# Substitutions in an antibody Fv against an HPt domain-containing protein

The target was a bacterial HPt domain-containing protein: MSKEFEIGLSLIRKVMPELEALLNAQDKLSARKMVNALFHPITASAYQIRVGSGPRKDELLKVLTPLVSQMRELSDLEALKESVRKLLEVLKDIEEELSATQEQKNV

The starting Fv, numbered sequentially along each chain, was: VH: QVQLQESGPGLVKPSETLSLTCTVSGFSPSSREVHWVRQAPGKGLEWLGVIYQDGATRYNTPFTSRLTISVDTSKNQFSLKLSSVTAADTAVYYCARTGSLPFRHWGQGTLVTVSS VL: EIVLTQSPDFQSVTPKEKVTITCRASQSVGSWLHWYQQKPDQSPKLLIKHANTLESGIPSRFSGSGSGTDFTLTINSLEAEDAATYYCQQSDSAPYTFGQGTKLEIK

Backbone model:
């Protein structure tokens, strides 16, 4: 995978605890504070993923693109939470595949 | 490799509680969400609910008053309890793990018959 | 709740023919629509994820298309082993839902 893609993944990983905490937000007001802290890292990640090359790029962009829009508008908290869950699922699949590929190449 | 296996009684009496266990391997119960889906004989698939990594649950609307999904991470087990069962609850019950959201990994299913 | 309606409910087909199954959602699900194959006495098997992405290990004769509310599963050259029931499923929002199924039989 390209350097840009690695940077994009790193940006998301740095804010994983905050993304997971957002899933517990009870209303838009409390969610807005969390979103304000997440918006720039996630937007920068989406850009790096888009210009880079890597595993599951298309699936990752299918999640990141609406997530950025949902964070900007914050019109539907449950839709935002679902996009966060989708992102976390795609990231876990990427991590599993990268770990399996590295084990095969080390042979 | 990811494996899920359902177990429980084959027969449950009406008005009693159906209890099932899903034993998993190849992943940590706290790292992935697990869903329950059922299929009445000769019928389609029906989503029952999910337990997320943080232990939060969400149930399909018809089951909100009767369904409990839980996890015991020390035993690598998910559990389903469905109270006040009727013949309409006769089905094959599956547990499934997601992979990028679709259900990539399914258990083999366990048939539960609700009959006197 | 998002209702998924498949068409047709049943189809008897000759080998090597092209088969098309449709799935219509009662509201937009974006690209979060997946297709499963289920043979008698077996668990469902994932075929197509995210509307149009073929799952690893699935024959290339299977393809998916669509977005939003209208989706299509295509089998370009039906083989005898493709006799099964096919389901669409949305993961855009809970409660997650399945289509009613389409049963394919071989003539």
């Amino acid at each position: 995978m390209s350097k840009e893609f690695e940077i994009g993944l790193s940006l998301i990983r740095k804010v994983m605890p905050e993304l997971e905490a957002l899933l517990n937000a009870q209303d838009k007001l409390s969610a807005r504070k969390m979103v304000n802290a997440l918006f720039h890292p996630i937007t920068a990640s989406a850009y790096q993923i888009r210009v880079g090359s890597g595993p599951r790029k298309d699936e990752l962009l299918k999640v990141l693109t609406p997530l950025v829009s949902q964070m900007r508008e914050l019109s539907d908290l449950e839709a935002l939470k679902e996009s966060v869950r989708k992102l976390l699922e795609v990231l876990k699949d990427i991590e599993e595949e990268l770990s399996a590929t590295q084990e095969q190449k080390n042979v | 490799q990811v494996q899920l296996q359902e177990s429980g009684p084959g027969l449950v009496k009406p008005s009693e509680t159906l209890s099932l266990t899903c034993t998993v391997s190849g992943f940590s119960p706290s790292s992935r969400e697990v869903h329950w889906v059922r299929q009445a004989p000769g019928k389609g698939l029906e989503w029952l609910g999910v337990i997320y990594q943080d232990g939060a649950t969400r149930y399909n609307t018809p089951f909100t008053s009767r369904l409990t999904i839980s996890v015991d991470t020390s035993k690598n087990q998910f559990s389903l309890k469905l109270s006040s069962v009727t013949a309409a609850d006769t089905a094959v019950y599956y547990c499934a793990r997601t992979g990028s959201l679709p259900f990539r990994h399914w258990g083999q299913g366990t048939l539960v018959t609700v009959s006197s | 709740e998002i209702v998924l309606t498949q068409s047709p409910d049943f189809q008897s087909v000759t080998p090597k023919e092209k088969v098309t199954i449709t799935c219509r959602a009662s509201q937009s699900v974006g690209s979060w629509l997946h297709w499963y194959q289920q043979k008698p006495d077996q668990s469902p098997k994932l075929l197509i994820k995210h509307a149009n992405t073929l799952e690893s290990g699935i024959p290339s004769r299977f393809s998916g298309s669509g977005s939003g509310t209208d989706f299509t599963l295509t089998i370009n050259s039906l083989e005898a082993e493709d006799a099964a029931t096919y389901y669409c499923q949305q993961s855009d929002s809970a409660p997650y839902t399945f289509g009613q199924g389409t049963k394919l039989e071989i003539k």

All structures and binding outcomes described here were predicted by computation rather than measured.

## The CDR-H3 and CDR1 loops

Variant 1 changed VH serine 100 to aspartate, VH arginine 104 to lysine and VL serine 31 to tyrosine. VH Ser100 had hydrogen-bonded to target Arg56 and Asp93, VH Arg104 had paired with Asp93, and VL Ser31 had grazed target Lys62. The predicted grip was thereby greatly loosened. No reliable complex emerged, although an aspartate beside target Asp93 could have caused repulsion.

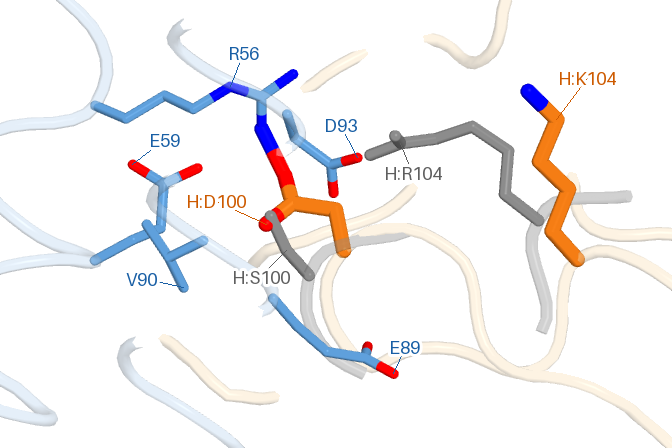
VH serine 100 to aspartate and arginine 104 to lysine are shown near target Arg56 and Asp93, with old side chains gray, new ones orange and target residues blue. Each close-up shows one of several predicted models, with close polar atoms joined by dashes; the text follows the consensus of the predictions, so the two can differ.

Variant 2 changed VH arginine 32 to lysine and VL tryptophan 32 to glutamine. The arginine had formed salt bridges with target Glu89, Asp93 and Glu96, while the tryptophan lay against target Val63 and Lys86. The target was predicted to be bound far worse than by the running best, and the Fv could not be placed with confidence. Lysine kept the charge but perhaps missed arginine's ability to span several carboxylates, and glutamine offered no aromatic face.

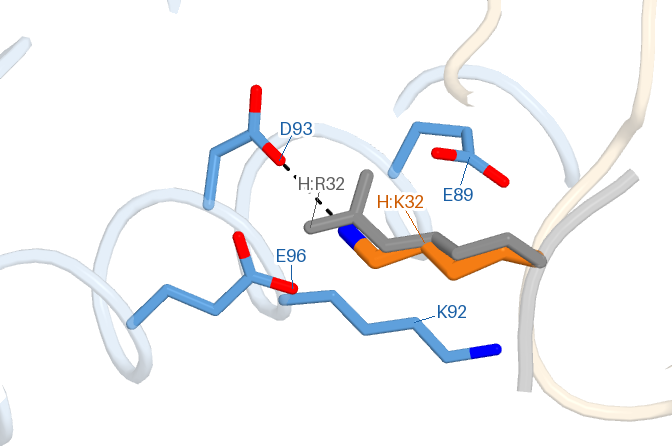
VH arginine 32 to lysine is shown with target Glu89, Lys92, Asp93 and Glu96.

Variant 3 combined VH aspartate 54 to leucine, VH serine 100 to asparagine and VL tyrosine 96 to serine. On the target, the old residues had respectively brushed Asn24, bonded to Arg56 and Asp93, and bonded to Glu82. Predicted affinity was severely compromised. The modelled complex was too uncertain to reveal why.

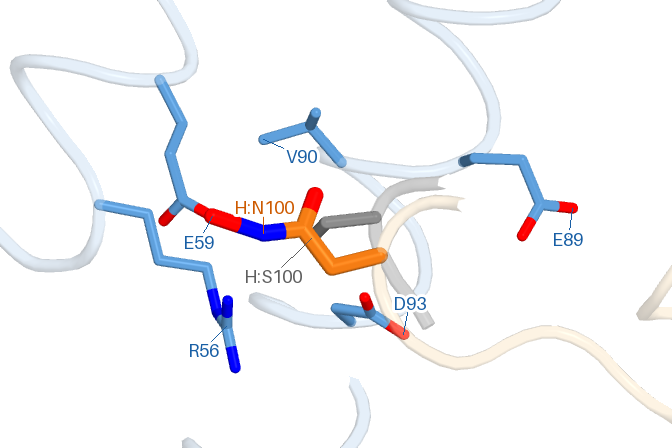
VH serine 100 to asparagine is shown with target Arg56, Glu59 and Asp93.

## The CDR2 loops and their neighbours

Variant 4 changed VH aspartate 54 to glutamate and VL asparagine 52 to isoleucine. The aspartate had scarcely reached target Asn24, and the asparagine had hydrogen-bonded to target Lys62. The modelled grip tightened greatly, and this design replaced the start as the running best.

VH Glu54 now rested on target Leu23 and formed a salt bridge with target Arg85, while VH Gln53 gained a hydrogen bond to target Lys92. VL Ile52 made no lasting contact. Glutamate's extra methylene plausibly supplied useful reach, although the substitutions were not tested separately.

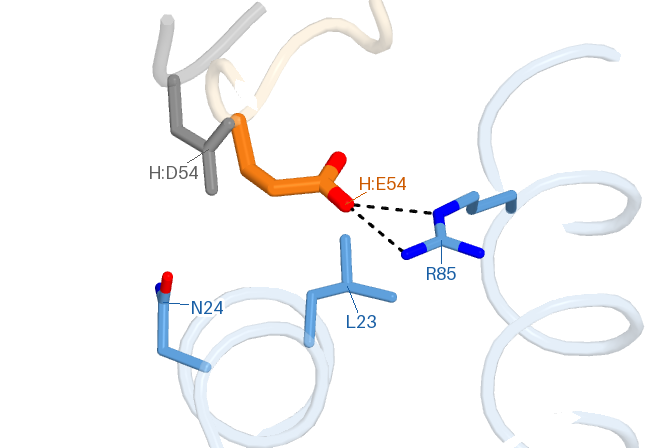
VH aspartate 54 to glutamate is shown with target Leu23, Asn24 and Arg85.

Variant 5 carried three VH substitutions: glutamate 33 to histidine, tyrosine 52 to glutamine and arginine 104 to tryptophan. The tyrosine had packed against target Arg85, while the glutamate and arginine sat near like charges, target Glu89 and Arg56. Computed binding was far worse than that of the running best. VH His33 bonded to Glu89 and VH Trp104 leaned on Arg56, but VH Gln52 found no stable partner and VH Glu54 lost target Leu23 and Arg85. Losses around Arg85 may have outweighed any relief of repulsion.

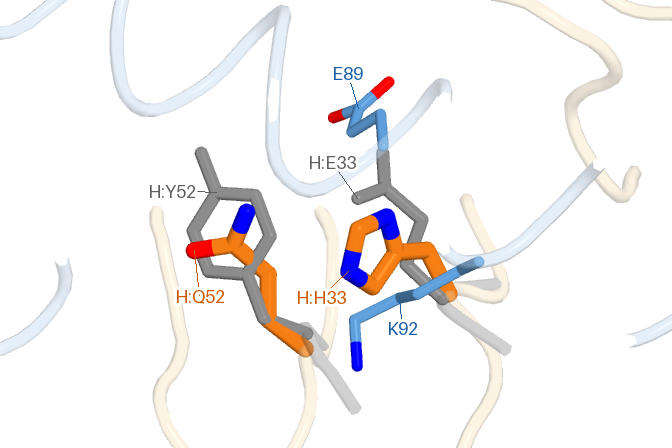
VH glutamate 33 to histidine and tyrosine 52 to glutamine are shown with target Glu89 and Lys92, the old binder overlaid on the new pose.

## The CDR3 loops and nearby framework

Variant 6 changed VH serine 100 to asparagine, VH arginine 104 to glutamate and VL framework lysine 49 to histidine. The serine had bonded to target Arg56, Glu59 and Asp93, and both basic residues lay near Arg56. Expected affinity fell sharply, with no dependable binding geometry. Disturbing the serine's hydrogen bonds may have cost more than removing like charges returned.

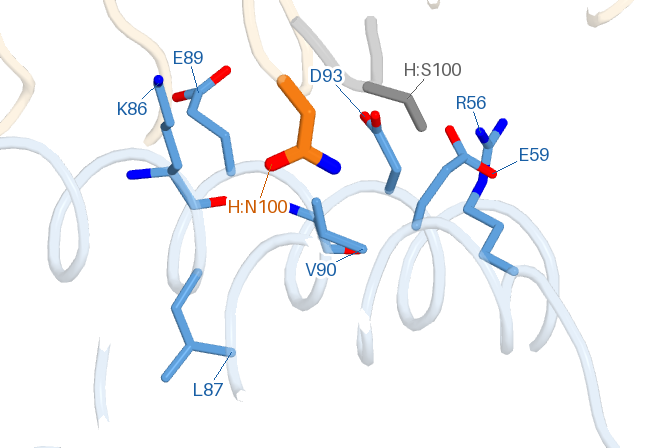
VH serine 100 to asparagine is overlaid on the earlier pose, near target Arg56, Glu59 and Asp93.

Variant 7 changed VH glycine 99 to leucine and VL serine 91 to asparagine. The glycine had only skimmed target Asp93, and the serine had made a backbone hydrogen bond with target Lys86. The predicted grip tightened, and both substitutions were carried forward. VH Leu99 packed against target Arg56 and Asp93, VH Leu101 gained contact with target Val90, and VL Asn91 kept the backbone bond. Closer packing may have helped, but neither substitution could be credited alone.

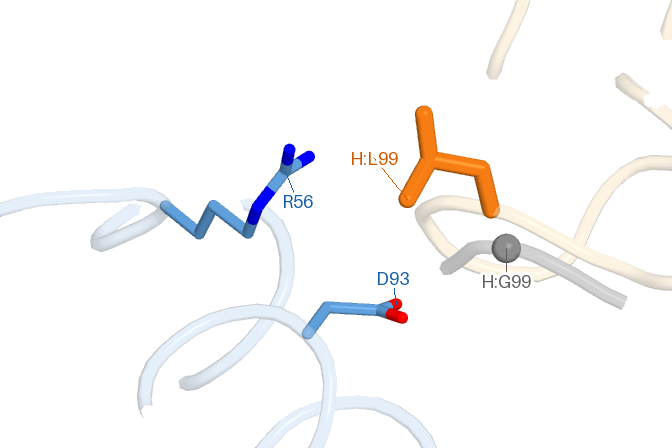
VH glycine 99 to leucine is shown with target Arg56 and Asp93.

## The target helix bearing Lys86 and Lys92

Variant 8 changed VH serine 31 to alanine and VL tryptophan 32 to proline. The serine had made a backbone hydrogen bond with target Lys92, and the tryptophan had covered target Lys62, Val63 and Lys86. The target was predicted to be held far more weakly than by the running best. No trustworthy pose resulted, but proline probably removed a broad packing surface and may have distorted the loop.

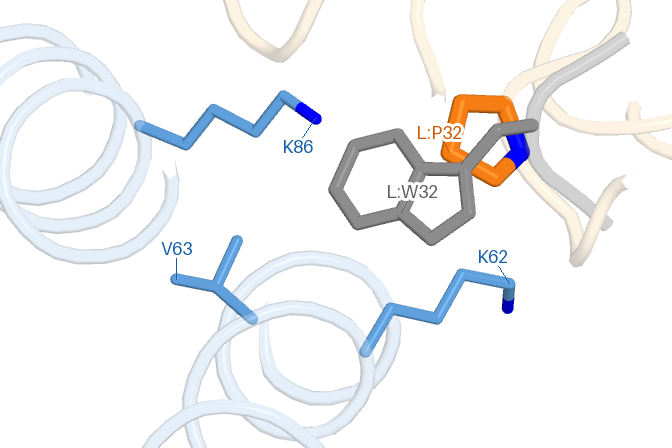
VL tryptophan 32 to proline is overlaid on the earlier pose, near target Lys62, Val63 and Lys86.

Variant 9 changed VH serine 31 to phenylalanine and VH glutamate 54 to serine. The first had bonded to target Lys92, and the second had engaged target Leu23 and Arg85. Modelled affinity was heavily compromised. The Fv docked differently, with VH Phe31 lacking a consistent partner and VH Ser54 bonding to target Glu78. Either the added bulk or the missing salt bridge could have displaced it.

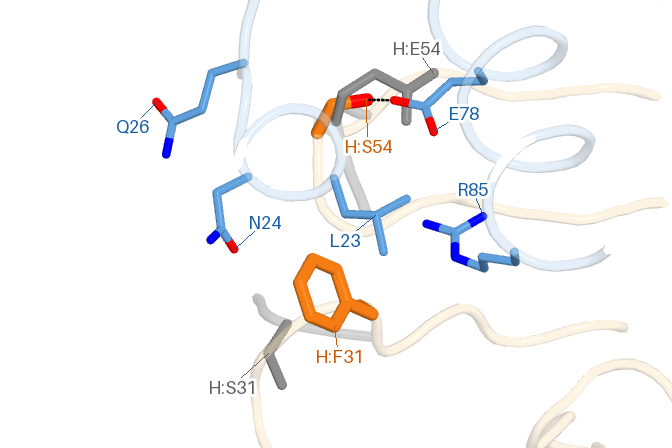
VH serine 31 to phenylalanine and glutamate 54 to serine are shown with target Leu23, Glu78 and Arg85, the old binder overlaid on the new pose.

Variant 10 combined VH glutamine 53 to phenylalanine, VH leucine 99 to glycine and VL tryptophan 32 to phenylalanine. On the target, the glutamine had bonded to Lys92, the leucine had touched Arg56 and Asp93, and the tryptophan had covered Lys62, Val63 and Lys86. The computed grip stayed about as it was, so the running best was retained. VH Phe53 lay against target Leu23 and Leu88, VH Gly99 gave up the leucine's packing, and VL Phe32 still met Val63 and Lys86. A smaller aromatic ring seemed adequate, although gains and losses may have cancelled.

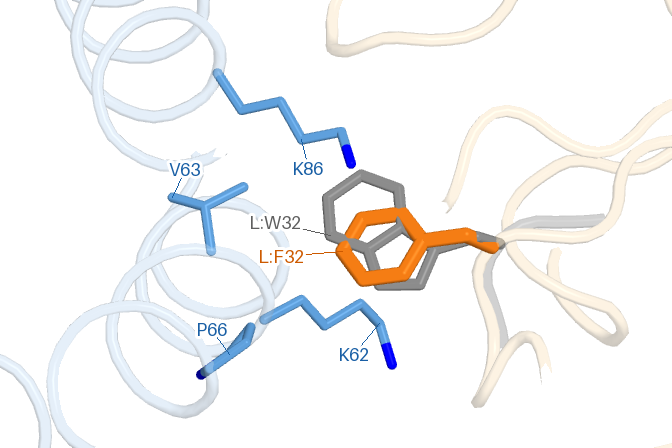
VL tryptophan 32 to phenylalanine is shown with target Lys62, Val63, Pro66 and Lys86.

## The target's acidic patch and Lys62

Variant 11 changed VH arginine 32 to histidine and VL asparagine 91 to serine. The arginine had bridged target Glu89, Asp93 and Glu96, and the asparagine had made a backbone bond with target Lys86. Predicted binding fell far below that of the running best. The pose shifted, leaving VH His32 and VL Ser91 only glancing contacts with target Lys92 and Lys86, respectively. Histidine, shorter and mostly neutral, was probably a poor partner for the acidic patch.

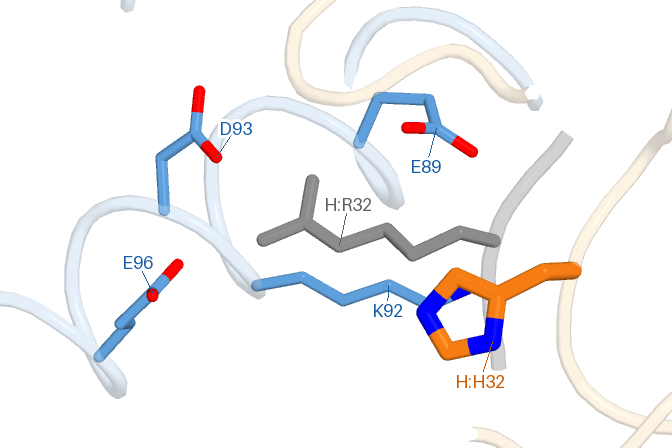
VH arginine 32 to histidine is shown with target Glu89, Lys92, Asp93 and Glu96.

Variant 12 changed VH arginine 32 to lysine and VL histidine 50 to valine. The arginine had held the same acidic patch, and the histidine had rested on target Lys62. Expected affinity dropped steeply. No convincing complex was obtained, so the cause remained unclear, though the result again suggested that charge alone could not replace arginine.

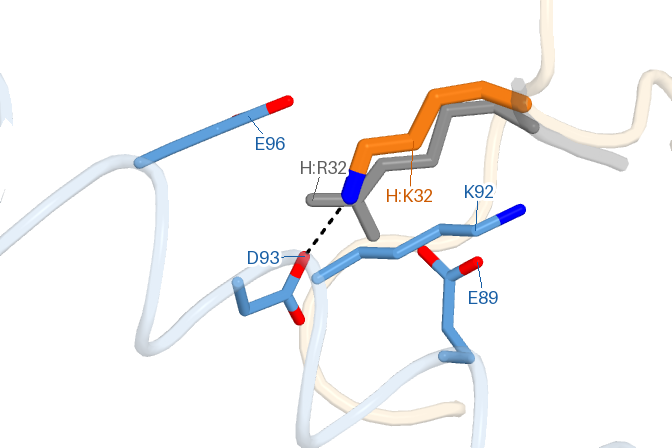
VH arginine 32 to lysine is shown beside target Glu89, Lys92, Asp93 and Glu96.

Variant 13 combined VH leucine 99 to glycine, VL serine 31 to aspartate and VL isoleucine 52 to asparagine. The leucine had packed against target Arg56 and Asp93, the serine had grazed target Lys62, and the isoleucine had lacked a regular partner. The modelled grip tightened, making this the running best.

VL Asp31 formed a salt bridge with Lys62, whereas VH Gly99 hardly met the target and VL Asn52 made no persistent contact. The new charge pair was the likeliest explanation, though it was not isolated. The leucine's packing appeared dispensable.

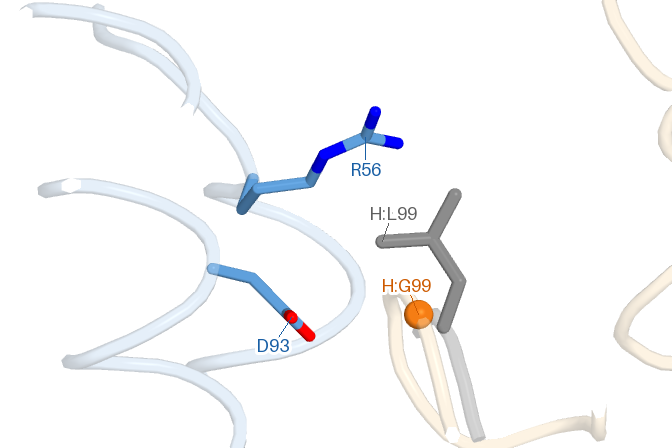
VH leucine 99 to glycine is shown with target Arg56 and Asp93.

Variant 14 changed VH arginine 32 to tyrosine, VL aspartate 31 to tyrosine and VL histidine 50 to glutamate. The arginine had bridged the acidic patch, and both VL residues had engaged target Lys62. The target was expected to be bound far worse than by the running best. VH Tyr32 touched target Lys92 and bonded to Glu96, VL Tyr31 lay on Lys62, and VL Glu50 sat near target Glu59. The tyrosines apparently could not make up for the lost salt bridges, and the adjacent acids may have added repulsion.

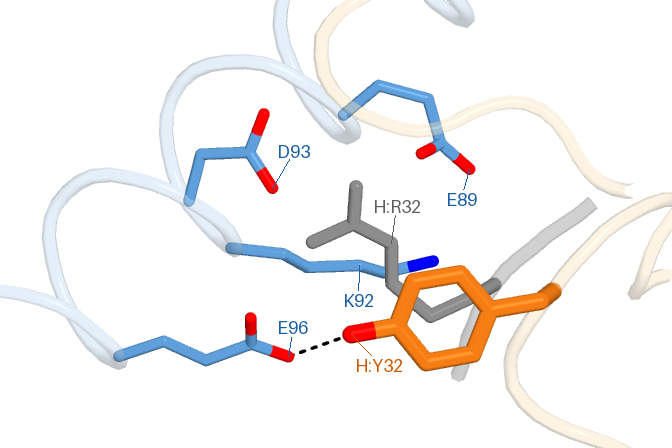
VH arginine 32 to tyrosine is shown with target Glu89, Lys92, Asp93 and Glu96.

## The surface around target Arg56 and Asp93

Variant 15 changed VH arginine 32 to lysine and VH arginine 104 to lysine. The former had bridged target Glu89, Asp93 and Glu96, and the latter lay near target Arg56. Computed affinity was greatly compromised. VH Lys32 kept only the Asp93 bridge, VH Lys104 had no settled contact, and VH Arg97 lost its bridge to Glu96. This supported the inference that arginine's broad guanidinium group sustained a network that a single amine could not.

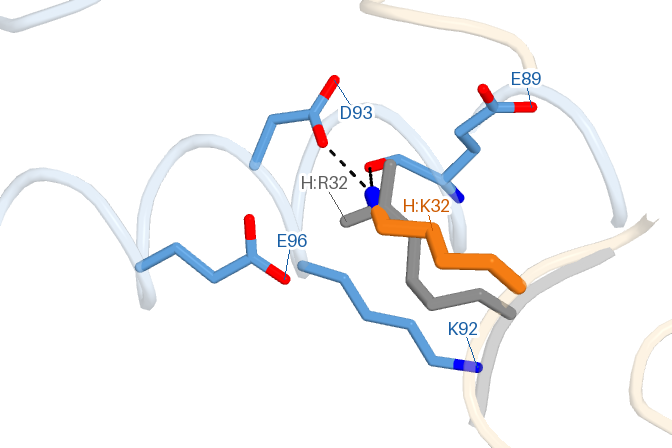
VH arginine 32 to lysine is shown near target Glu89, Lys92, Asp93 and Glu96.

Variant 16 combined VH serine 100 to tyrosine, VL asparagine 91 to tryptophan and VL tyrosine 96 to histidine. On the target, the serine had contacted Arg56, Glu59 and Asp93, the asparagine had bonded to Lys86, and the tyrosine had brushed Glu82 and Lys86. The predicted grip was essentially unchanged, and the running best stood.

VH Tyr100 additionally reached target Val90, Ile94 and Glu97, VL Trp91 kept the backbone bond, and VL His96 found no steady partner. However, VH Tyr52 lost its bond to target Glu82 and VL Trp32 lost target Val63, which may have offset the gains.

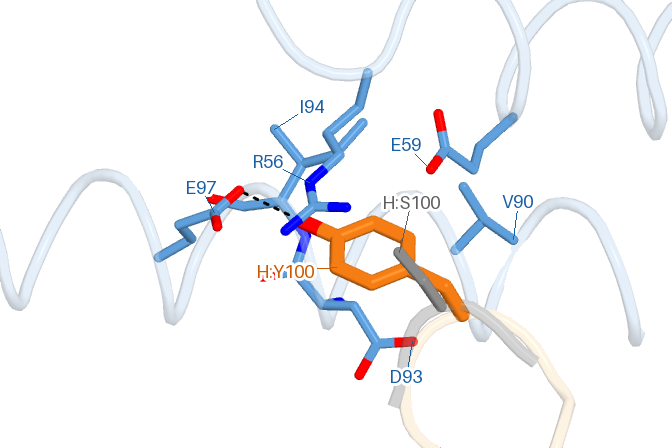
VH serine 100 to tyrosine is shown with target Arg56, Glu59, Val90, Asp93, Ile94 and Glu97.

## The whole interface

Variant 13 was the best design overall, with a confidently modelled interface and far better predicted binding than the start. Its net substitutions were VH aspartate 54 to glutamate, VL serine 31 to aspartate and VL serine 91 to asparagine.

Its sequence was: VH: QVQLQESGPGLVKPSETLSLTCTVSGFSPSSREVHWVRQAPGKGLEWLGVIYQEGATRYNTPFTSRLTISVDTSKNQFSLKLSSVTAADTAVYYCARTGSLPFRHWGQGTLVTVSS VL: EIVLTQSPDFQSVTPKEKVTITCRASQSVGDWLHWYQQKPDQSPKLLIKHANTLESGIPSRFSGSGSGTDFTLTINSLEAEDAATYYCQQNDSAPYTFGQGTKLEIK

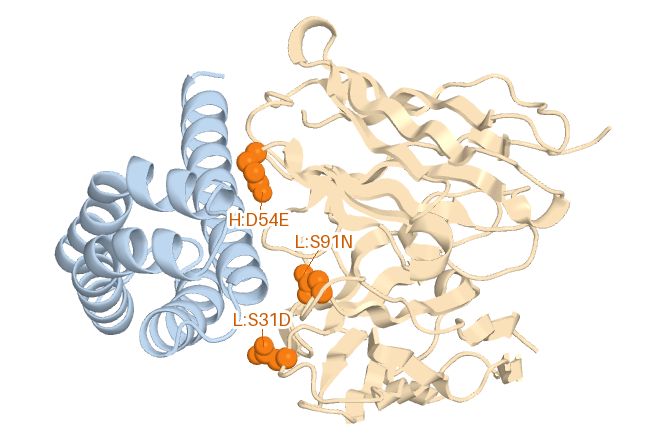
The final complex is shown with the target pale blue, the binder pale orange and the side chains that differ from the start as orange spheres.

Because substitutions always came in groups, preferences at single positions remained inferences. The predictions favored complementary charges with sufficient reach: VH Arg32, supported by VH Arg97, against the target's Glu89, Asp93 and Glu96 patch, VH Glu54 against target Arg85, and VL Asp31 against target Lys62. They also favored aromatic rings at VH 52, on target Arg85, and at VL 32, over target Val63 and Lys86. VH Leu101 covered target Val90, and VH 100 accommodated serine or tyrosine, both bearing a hydroxyl.

The predictions disfavored variants that replaced VH Arg32 or VH Arg104, even with lysine, although the contacts did not explain the latter's role. They likewise disfavored removing either aromatic ring or placing aspartate or asparagine at VH 100. Neither relieving like charges nor adding contacts was enough to ensure tighter predicted binding.